Substitutions in a minibinder against TsaE

The target is the tRNA threonylcarbamoyladenosine biosynthesis protein TsaE from Gammaproteobacteria.

Target sequence: MEELIGEKETEDKAKNFASLIKGFKNSLLINLIGNLGAGKTTFVRGLIQELGFDEFVKSPTFTIVESYESDNLKVFHFDLYRIEDDRELQAIGVEDYLTEENAITLVEWPEKSKRYFNNPDYIIELNHCDNDEKRLINIIKDLRQ

Starting minibinder: QEESEEEKERRRLRRLAQQKLRKYRYKLEEREDYSEKDEEALRKVYLQIVAIFLNSEVKEFEEKFEELFKEFEEFLQ

The predicted pose of the binder on its target:
Amino acid sequence: MEELIGEKETEDKAKNFASLIKGFKNSLLINLIGNLGAGKTTFVRGLIQELGFDEFVKSPTFTIVESYESDNLKVFHFDLYRIEDDRELQAIGVEDYLTEENAITLVEWPEKSKRYFNNPDYIIELNHCDNDEKRLINIIKDLRQ
Amino acid sequence: QEESEEEKERRRLRRLAQQKLRKYRYKLEEREDYSEKDEEALRKVYLQIVAIFLNSEVKEFEEKFEELFKEFEEFLQ
């Protein structure tokens, strides 16, 4: 576990992680676990910025998915906080996103879906510490056989 | 086996609908008076898109999306 103080350190950690995953996998699934205010969207922002996108990153809590696309890379940011049924994901074509080549899929609140996002390549765990500005992060690589 | 023409059309229209939702979100978020009402309106459009995909035939999608987006764009004015 690693301590992060303030949003800047969370963003910097995400940028280092982005550099680690850059340029190799054609498709990655990254699940973000943590309570409200744990820094999940801040981490996603840093990651998307380091991957070369300068758009303002806000969690798509009401519209479920946001896309960031270039000629060489696609990034899909999901927020499942308000999902009531996996049929919502089915209707917007979640399987198309998950099978897209040269794509990184980032999922906040993956536990809200029973059917999708079950085999992530990475799990980012963020936890609130007693200090208002402090967070704990753990990055788990899922080595499936 | 190759993807059917219907499946290709569904995928195309899903992407267009998501592009429209992204555009609406940005337009709403640029407003100085952006509020919970705007977020609720955006979610209603999202749920109507979901309903179209779940309950309609592919050949009906364009007409139903046209009606939905036209109505919402007037609301955005």

Nothing here was measured experimentally; all structures and binding effects are computational predictions.

The first mutant, Arg43His/Phe61Ile, gave a large predicted gain over the start. On the binder's second helix, Arg43 had reached the target's Phe62, Glu88 and Arg82 backbone. His43 gave up the Glu88 salt bridge but packed against and hydrogen-bonded to both Phe62 and Arg82. A compact, largely neutral ring may suit a spot beside a target arginine. Position 61, on the third helix, made no lasting contact with either side chain, though its contribution was not isolated. This mutant became the current lead.

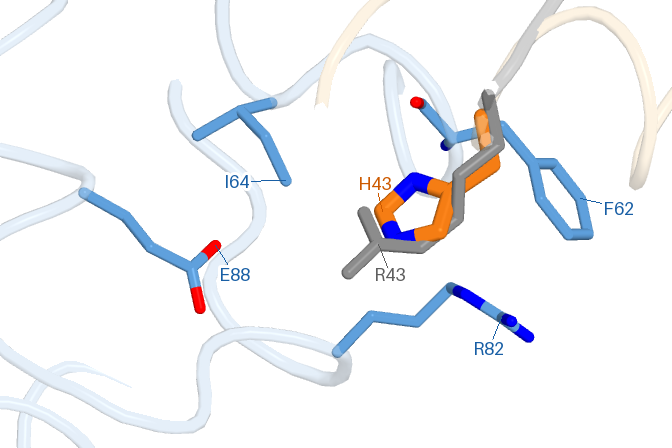
Arg43His near the target's Phe62, Ile64, Arg82 and Glu88, with the old side chain gray, the new one orange and target residues blue. Only one of the repeated predictions is pictured each time, with dashes for its possible hydrogen bonds; the text follows the consensus of the predictions, so the two can differ.

Arg14Ser/His43Leu scored far below the current lead and could not be docked reliably. Arg14, on the first helix, had lain against the target's Ile92 and Gly93 and formed a salt bridge with Asp96. Serine lacks that reach and charge, while leucine cannot make histidine's side-chain hydrogen bonds. Either change could have been responsible.

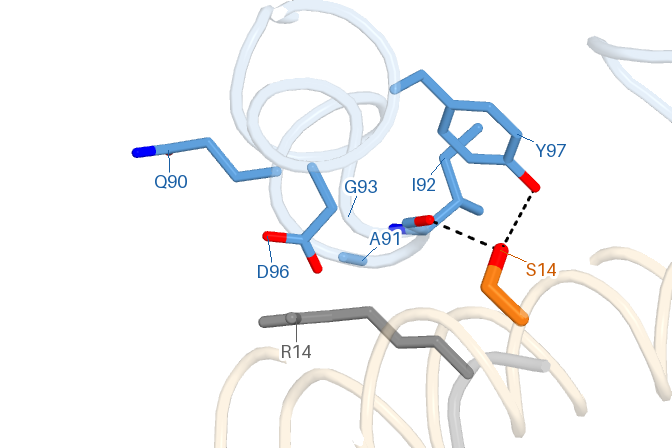
Arg14Ser with the target's Ala91, Ile92, Gly93 and Asp96.

Glu39Trp/Tyr46Val was expected to be a much weaker binder, and its placement was also uncertain. On the second helix, Glu39 had paired with the target's Lys58 and touched Phe62, while Tyr46 had packed against Ile64, Glu88 and Ile92. Tryptophan may have crowded the first site, or valine left the second underfilled.

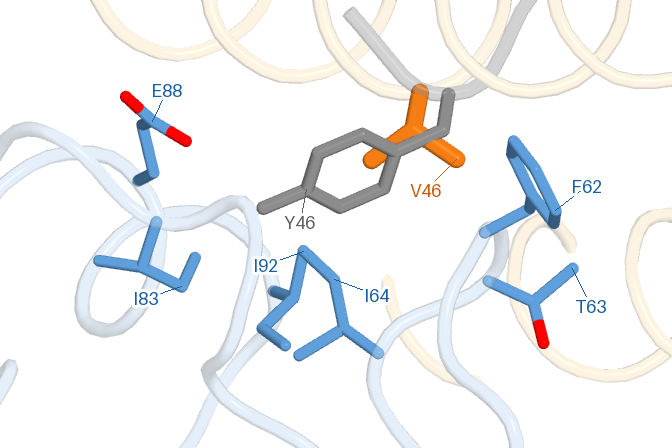
Tyr46Val with the target's Ile64, Glu88 and Ile92.

Gln18Trp/Tyr46Phe was computed to be unfavorable. On the first helix, Trp18 traded glutamine's hydrogen bond to the target's Ser67 for packing and a backbone hydrogen bond at Ile92. Phe46 still met Ile64 and Ile92 but no longer Glu88. The binder's Arg14 also lost its bond to the target's Ala91 backbone, perhaps displaced by the bulky tryptophan.

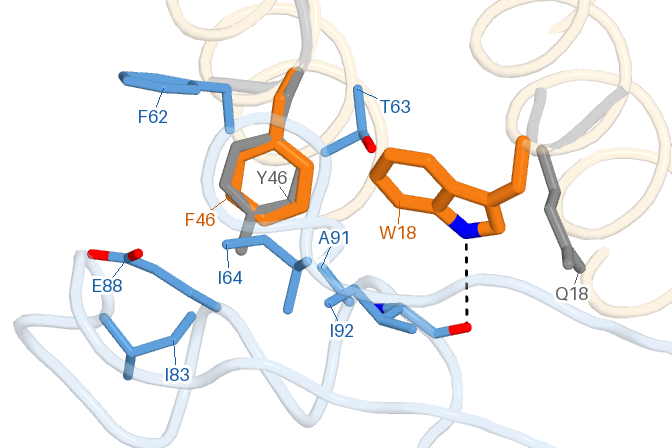
Tyr46Phe and Gln18Trp with the target's Ile64, Glu88, Ala91 and Ile92.

Glu39Ile alone produced a large predicted loss. Isoleucine kept the contact with the target's Phe62 but could not pair with Lys58, and the binder's His43 lost its hydrogen bond to Arg82. These changes may not be the whole explanation: isoleucine branches close to the backbone and could have fitted this helical position poorly.

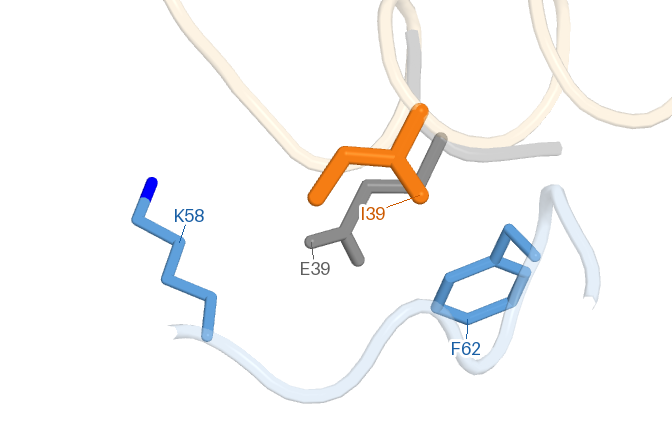
Glu39Ile with the target's Lys58 and Phe62.

Glu39Ser/Leu42Arg was far inferior by the score, with no dependable model of the complex. Serine removed the charge that had paired with the target's Lys58. One helical turn along, arginine replaced a leucine resting on the target's Thr63, possibly forcing a long, charged side chain into a tight space.

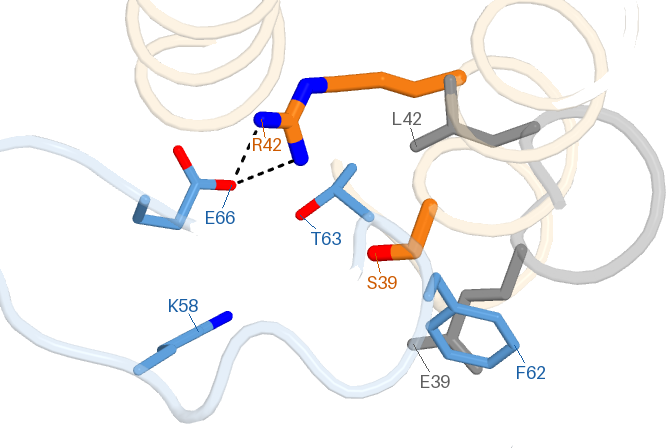
Leu42Arg and Glu39Ser with the target's Lys58, Phe62, Thr63 and Glu66.

Leu42Phe by itself also scored far below the current lead and left the binding arrangement unresolved. Since phenylalanine is hydrophobic like leucine, the likely problem was size or shape, with too little room for a rigid ring beside the target's Thr63.

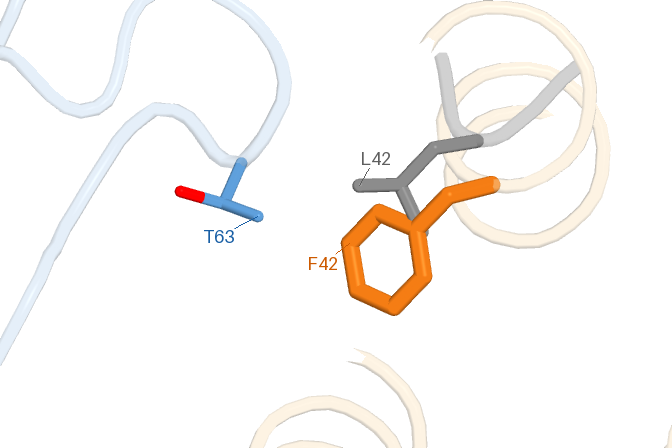
Leu42Phe with the target's Thr63.

Gln18Met/Tyr26Arg was expected to be a stronger binder. Met18 exchanged the hydrogen bond to the target's Ser67 for packing on Ile92, a natural partner for a flexible nonpolar chain. Farther along the first helix, Tyr26 had only grazed the target's Glu66, whereas Arg26 formed salt bridges with Glu55 and Glu66. Either substitution could have helped, and both were carried forward in the current lead.

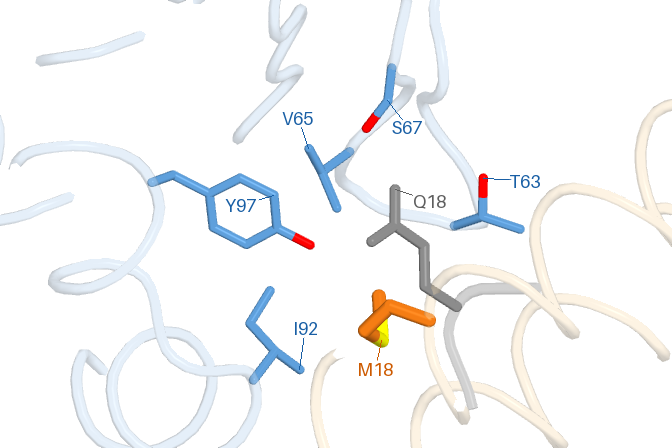
Gln18Met with the target's Val65, Ser67, Ile92 and Tyr97.

Tyr34Trp/Glu39Val brought a predicted loss. In the binder's loop, position 34 only brushed the target's Lys58 with either ring. Val39 retained the Phe62 contact but not the Lys58 salt bridge. Valine branches like isoleucine and may have shared its poor fit, although the tryptophan could also have contributed.

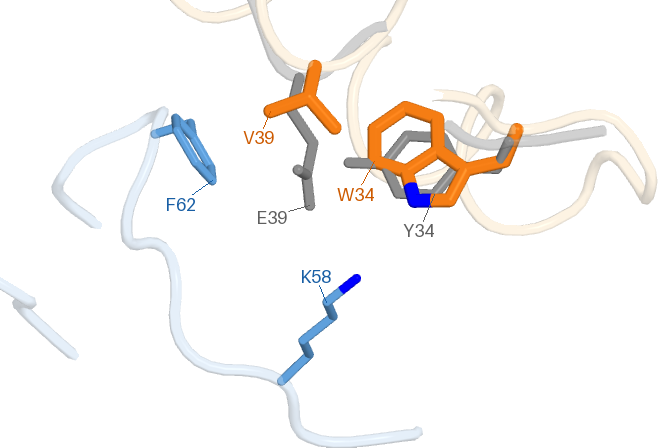
Glu39Val and Tyr34Trp with the target's Lys58 and Phe62.

Arg22Gln was superior by the score. On the first helix, Arg22 had formed salt bridges with the target's Glu55 and Glu66. Glutamine instead hydrogen-bonded to Glu66, kept the bond to the Ser67 backbone and packed against both residues. With the binder's Arg25 and Arg26 close by, a neutral amide may have eased the crowding of positive charge. The substitution joined the current lead.

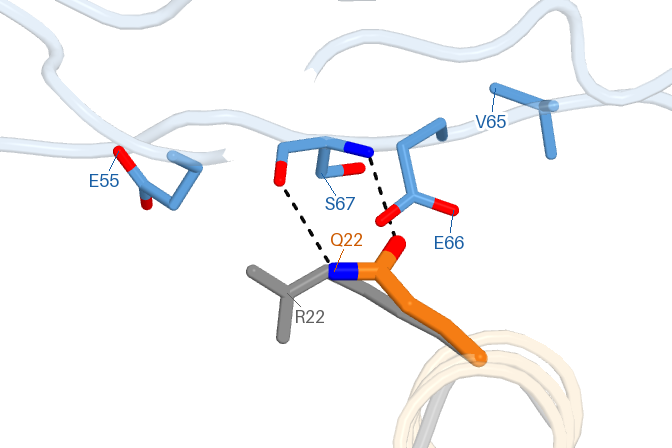
Arg22Gln with the target's Glu55, Val65, Glu66 and Ser67.

Gln22Leu, at the same position, was computed to be unfavorable. Leucine still packed against the target's Glu66 and Ser67 but hydrogen-bonded to neither, suggesting that this site rewards polar groups as well as a close fit. Gln22 stayed.

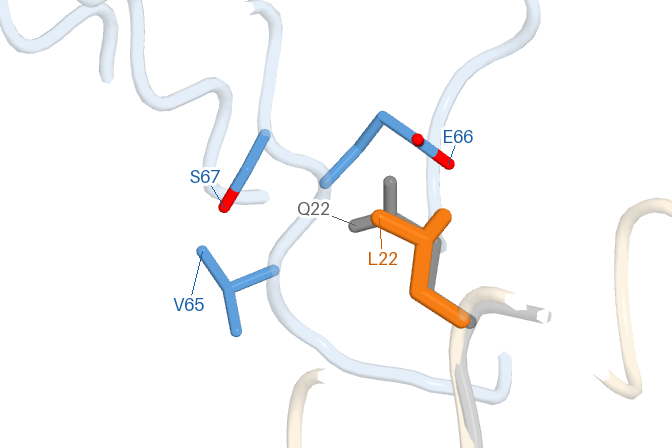
Gln22Leu with the target's Val65, Glu66 and Ser67.

Lys8Arg/Leu42Val scored about level with the current lead and was not kept. Neither residue at position 8, early in the first helix, held a contact with the target. Leu42 by now only skimmed the target's Phe62 and Thr63, as did valine. This position seemed to tolerate shrinking much better than enlargement.

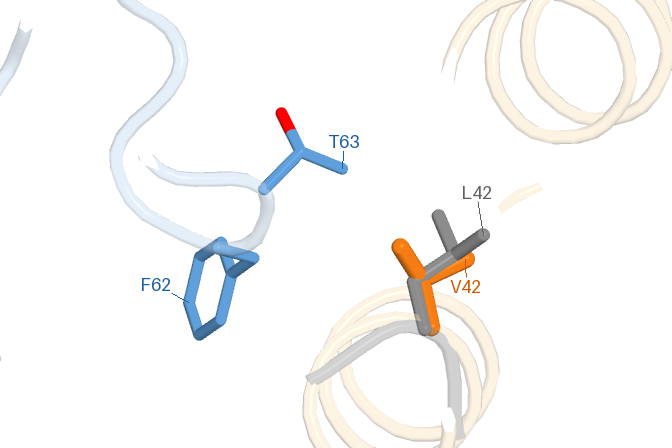
Leu42Val with the target's Phe62 and Thr63.

Glu29Asp/Glu39Leu made no real predicted difference, so the current lead stood. Leu39 packed on the target's Phe62 without the Lys58 salt bridge, while Asp29, on the first helix, formed one with that lysine where Glu29 had hardly reached it. Asp29 may have compensated, or leucine may simply have fitted better than isoleucine and valine.

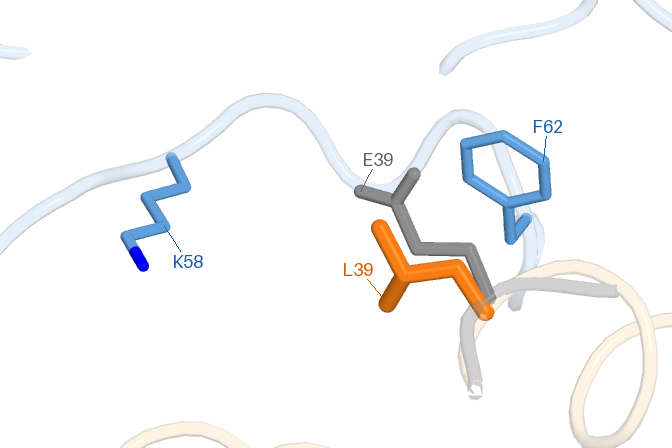
Glu39Leu with the target's Lys58 and Phe62.

Leu21Arg/Arg26Ala was expected to be a much weaker binder. On the first helix, Arg21 preserved leucine's packing on the target's Thr63 and added a backbone hydrogen bond. Ala26, however, lost arginine's links to Glu66 and the Ser67 backbone, and the binder's Arg25 came close to the like-charged Lys58 of the target. Both the missing links and the repulsion were plausible costs.

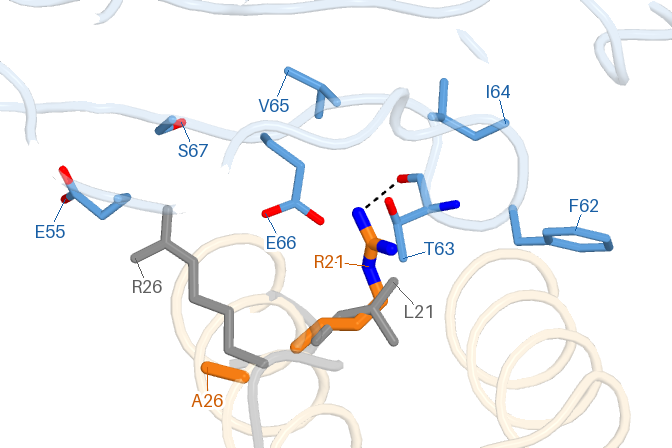
Leu21Arg and Arg26Ala with the target's Thr63, Glu66 and Ser67.

Gln19Lys/Tyr34Phe was essentially tied with the current lead by the score and was set aside. Lys19, on the first helix, turned a marginal contact with the target's Glu69 into a salt bridge, while Phe34 remained as peripheral to Lys58 as tyrosine had been. The new charge pair may have been too exposed to water to add much.

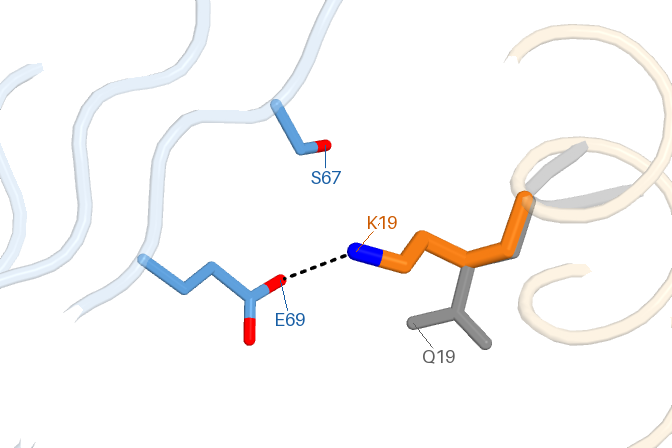
Gln19Lys with the target's Ser67 and Glu69.

Glu39Leu/Tyr46Phe was computed to be roughly neutral and was not adopted. Phe46 lost the hydrogen bond to the target's Glu88 but kept tyrosine's packing and added Ile83. Leu39 again touched Phe62 without pairing with Lys58, this time without Asp29. That salt bridge therefore looked dispensable, which pointed to shape as the trouble with Ile39.

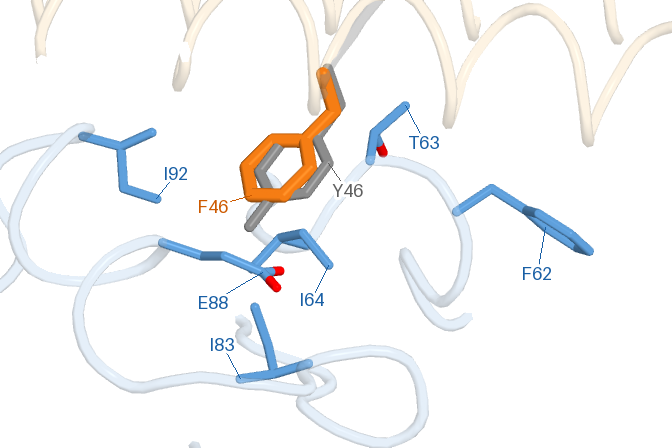
Tyr46Phe with the target's Ile64, Ile83, Glu88 and Ile92.

Arg14His/Val50Ala led to a large predicted loss and no trustworthy bound structure. Histidine is shorter than arginine and mostly uncharged, making it a poor partner for the target's Asp96. On the second helix, alanine removed much of the bulk that Val50 had set against the target's Glu88 and Ala91. Both mutants lacking Arg14 fared badly, but each carried another substitution.

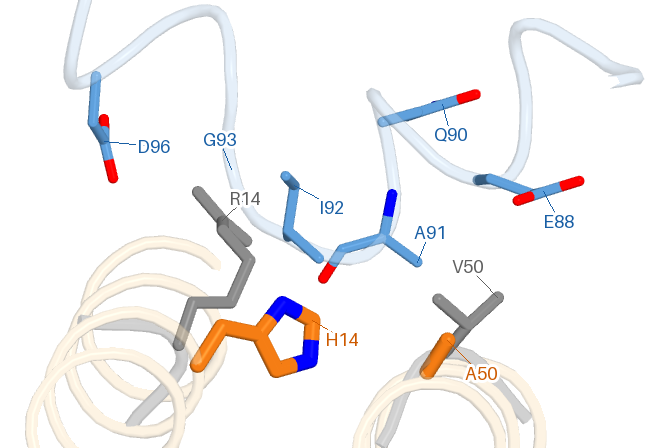
Arg14His and Val50Ala with the target's Glu88, Ala91, Ile92 and Asp96.

Arg31Met left predicted binding about unchanged and was not retained. This loop position made no persistent contact with the target as either residue, so its charge probably mattered little.

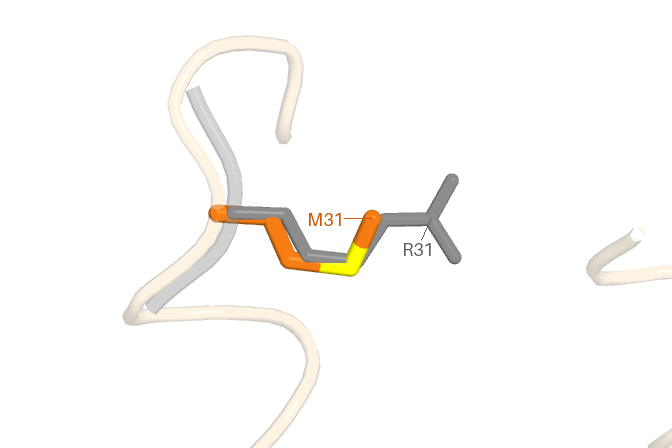
Arg31Met, with no target residue near enough to be drawn.

Lys20Ala/Tyr46Phe scored on a par with the current lead and did not replace it. Position 20, on the first helix, stayed clear of the target. Phe46 again gave up the hydrogen bond to the target's Glu88 and gained packing on Ile83. The ring thus appeared to matter more than the hydroxyl, hinting that tryptophan was behind the earlier Gln18Trp/Tyr46Phe loss.

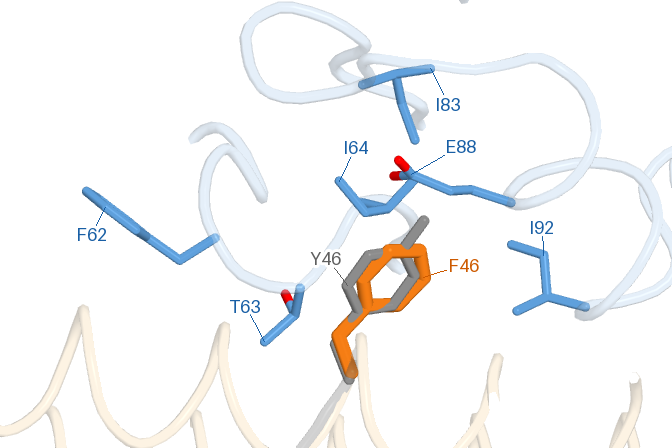
Tyr46Phe with the target's Ile64, Ile83, Glu88 and Ile92.

The best design overall combined Gln18Met/Arg22Gln/Tyr26Arg/Arg43His/Phe61Ile. It scored far above the start, and its interface was modelled with confidence.

Final minibinder: QEESEEEKERRRLRRLAMQKLQKYRRKLEEREDYSEKDEEALHKVYLQIVAIFLNSEVKEIEEKFEELFKEFEEFLQ

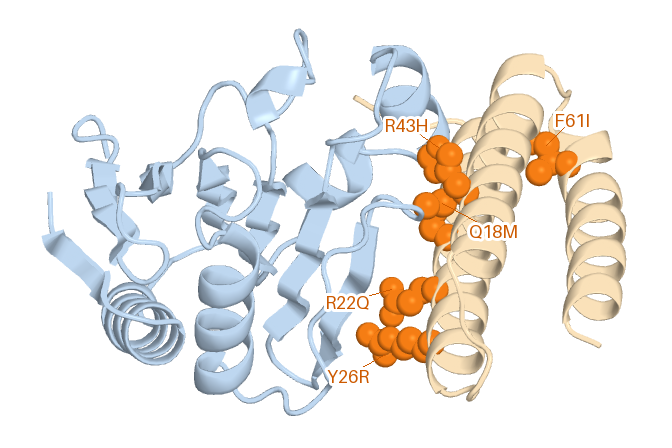
The whole final complex, with the target pale blue, the binder pale orange and side chains that differ from the start as orange spheres.

For TsaE, the predictions favor a first helix that meets acidic residues with well-placed arginines: Arg14 at the target's Asp96, Arg15 at Glu100, and Arg25 and Arg26 at Glu66. Between these groups, they favor a flexible nonpolar residue such as Met18 against the target's Ile92, and a neutral hydrogen-bonding residue such as Gln22 against Glu66 and Ser67. On the second helix, the preferred design sets His43 against the target's Phe62 and Arg82, tyrosine or phenylalanine at 46 against Ile64 and Ile92, and Val50, Phe53 and Leu54 around Ala91. Position 39 appears to accept glutamate or leucine, and position 42 leucine or valine.

The predictions argue against isoleucine at binder position 39, a bulky residue at 42 and leucine at 22. Shortening the side chains at 14, 26, 46 or 50 also looks risky, as does tryptophan at 18, though that evidence came only from paired substitutions. Changes at the edge of the interface offered little predicted benefit, even when they added a salt bridge.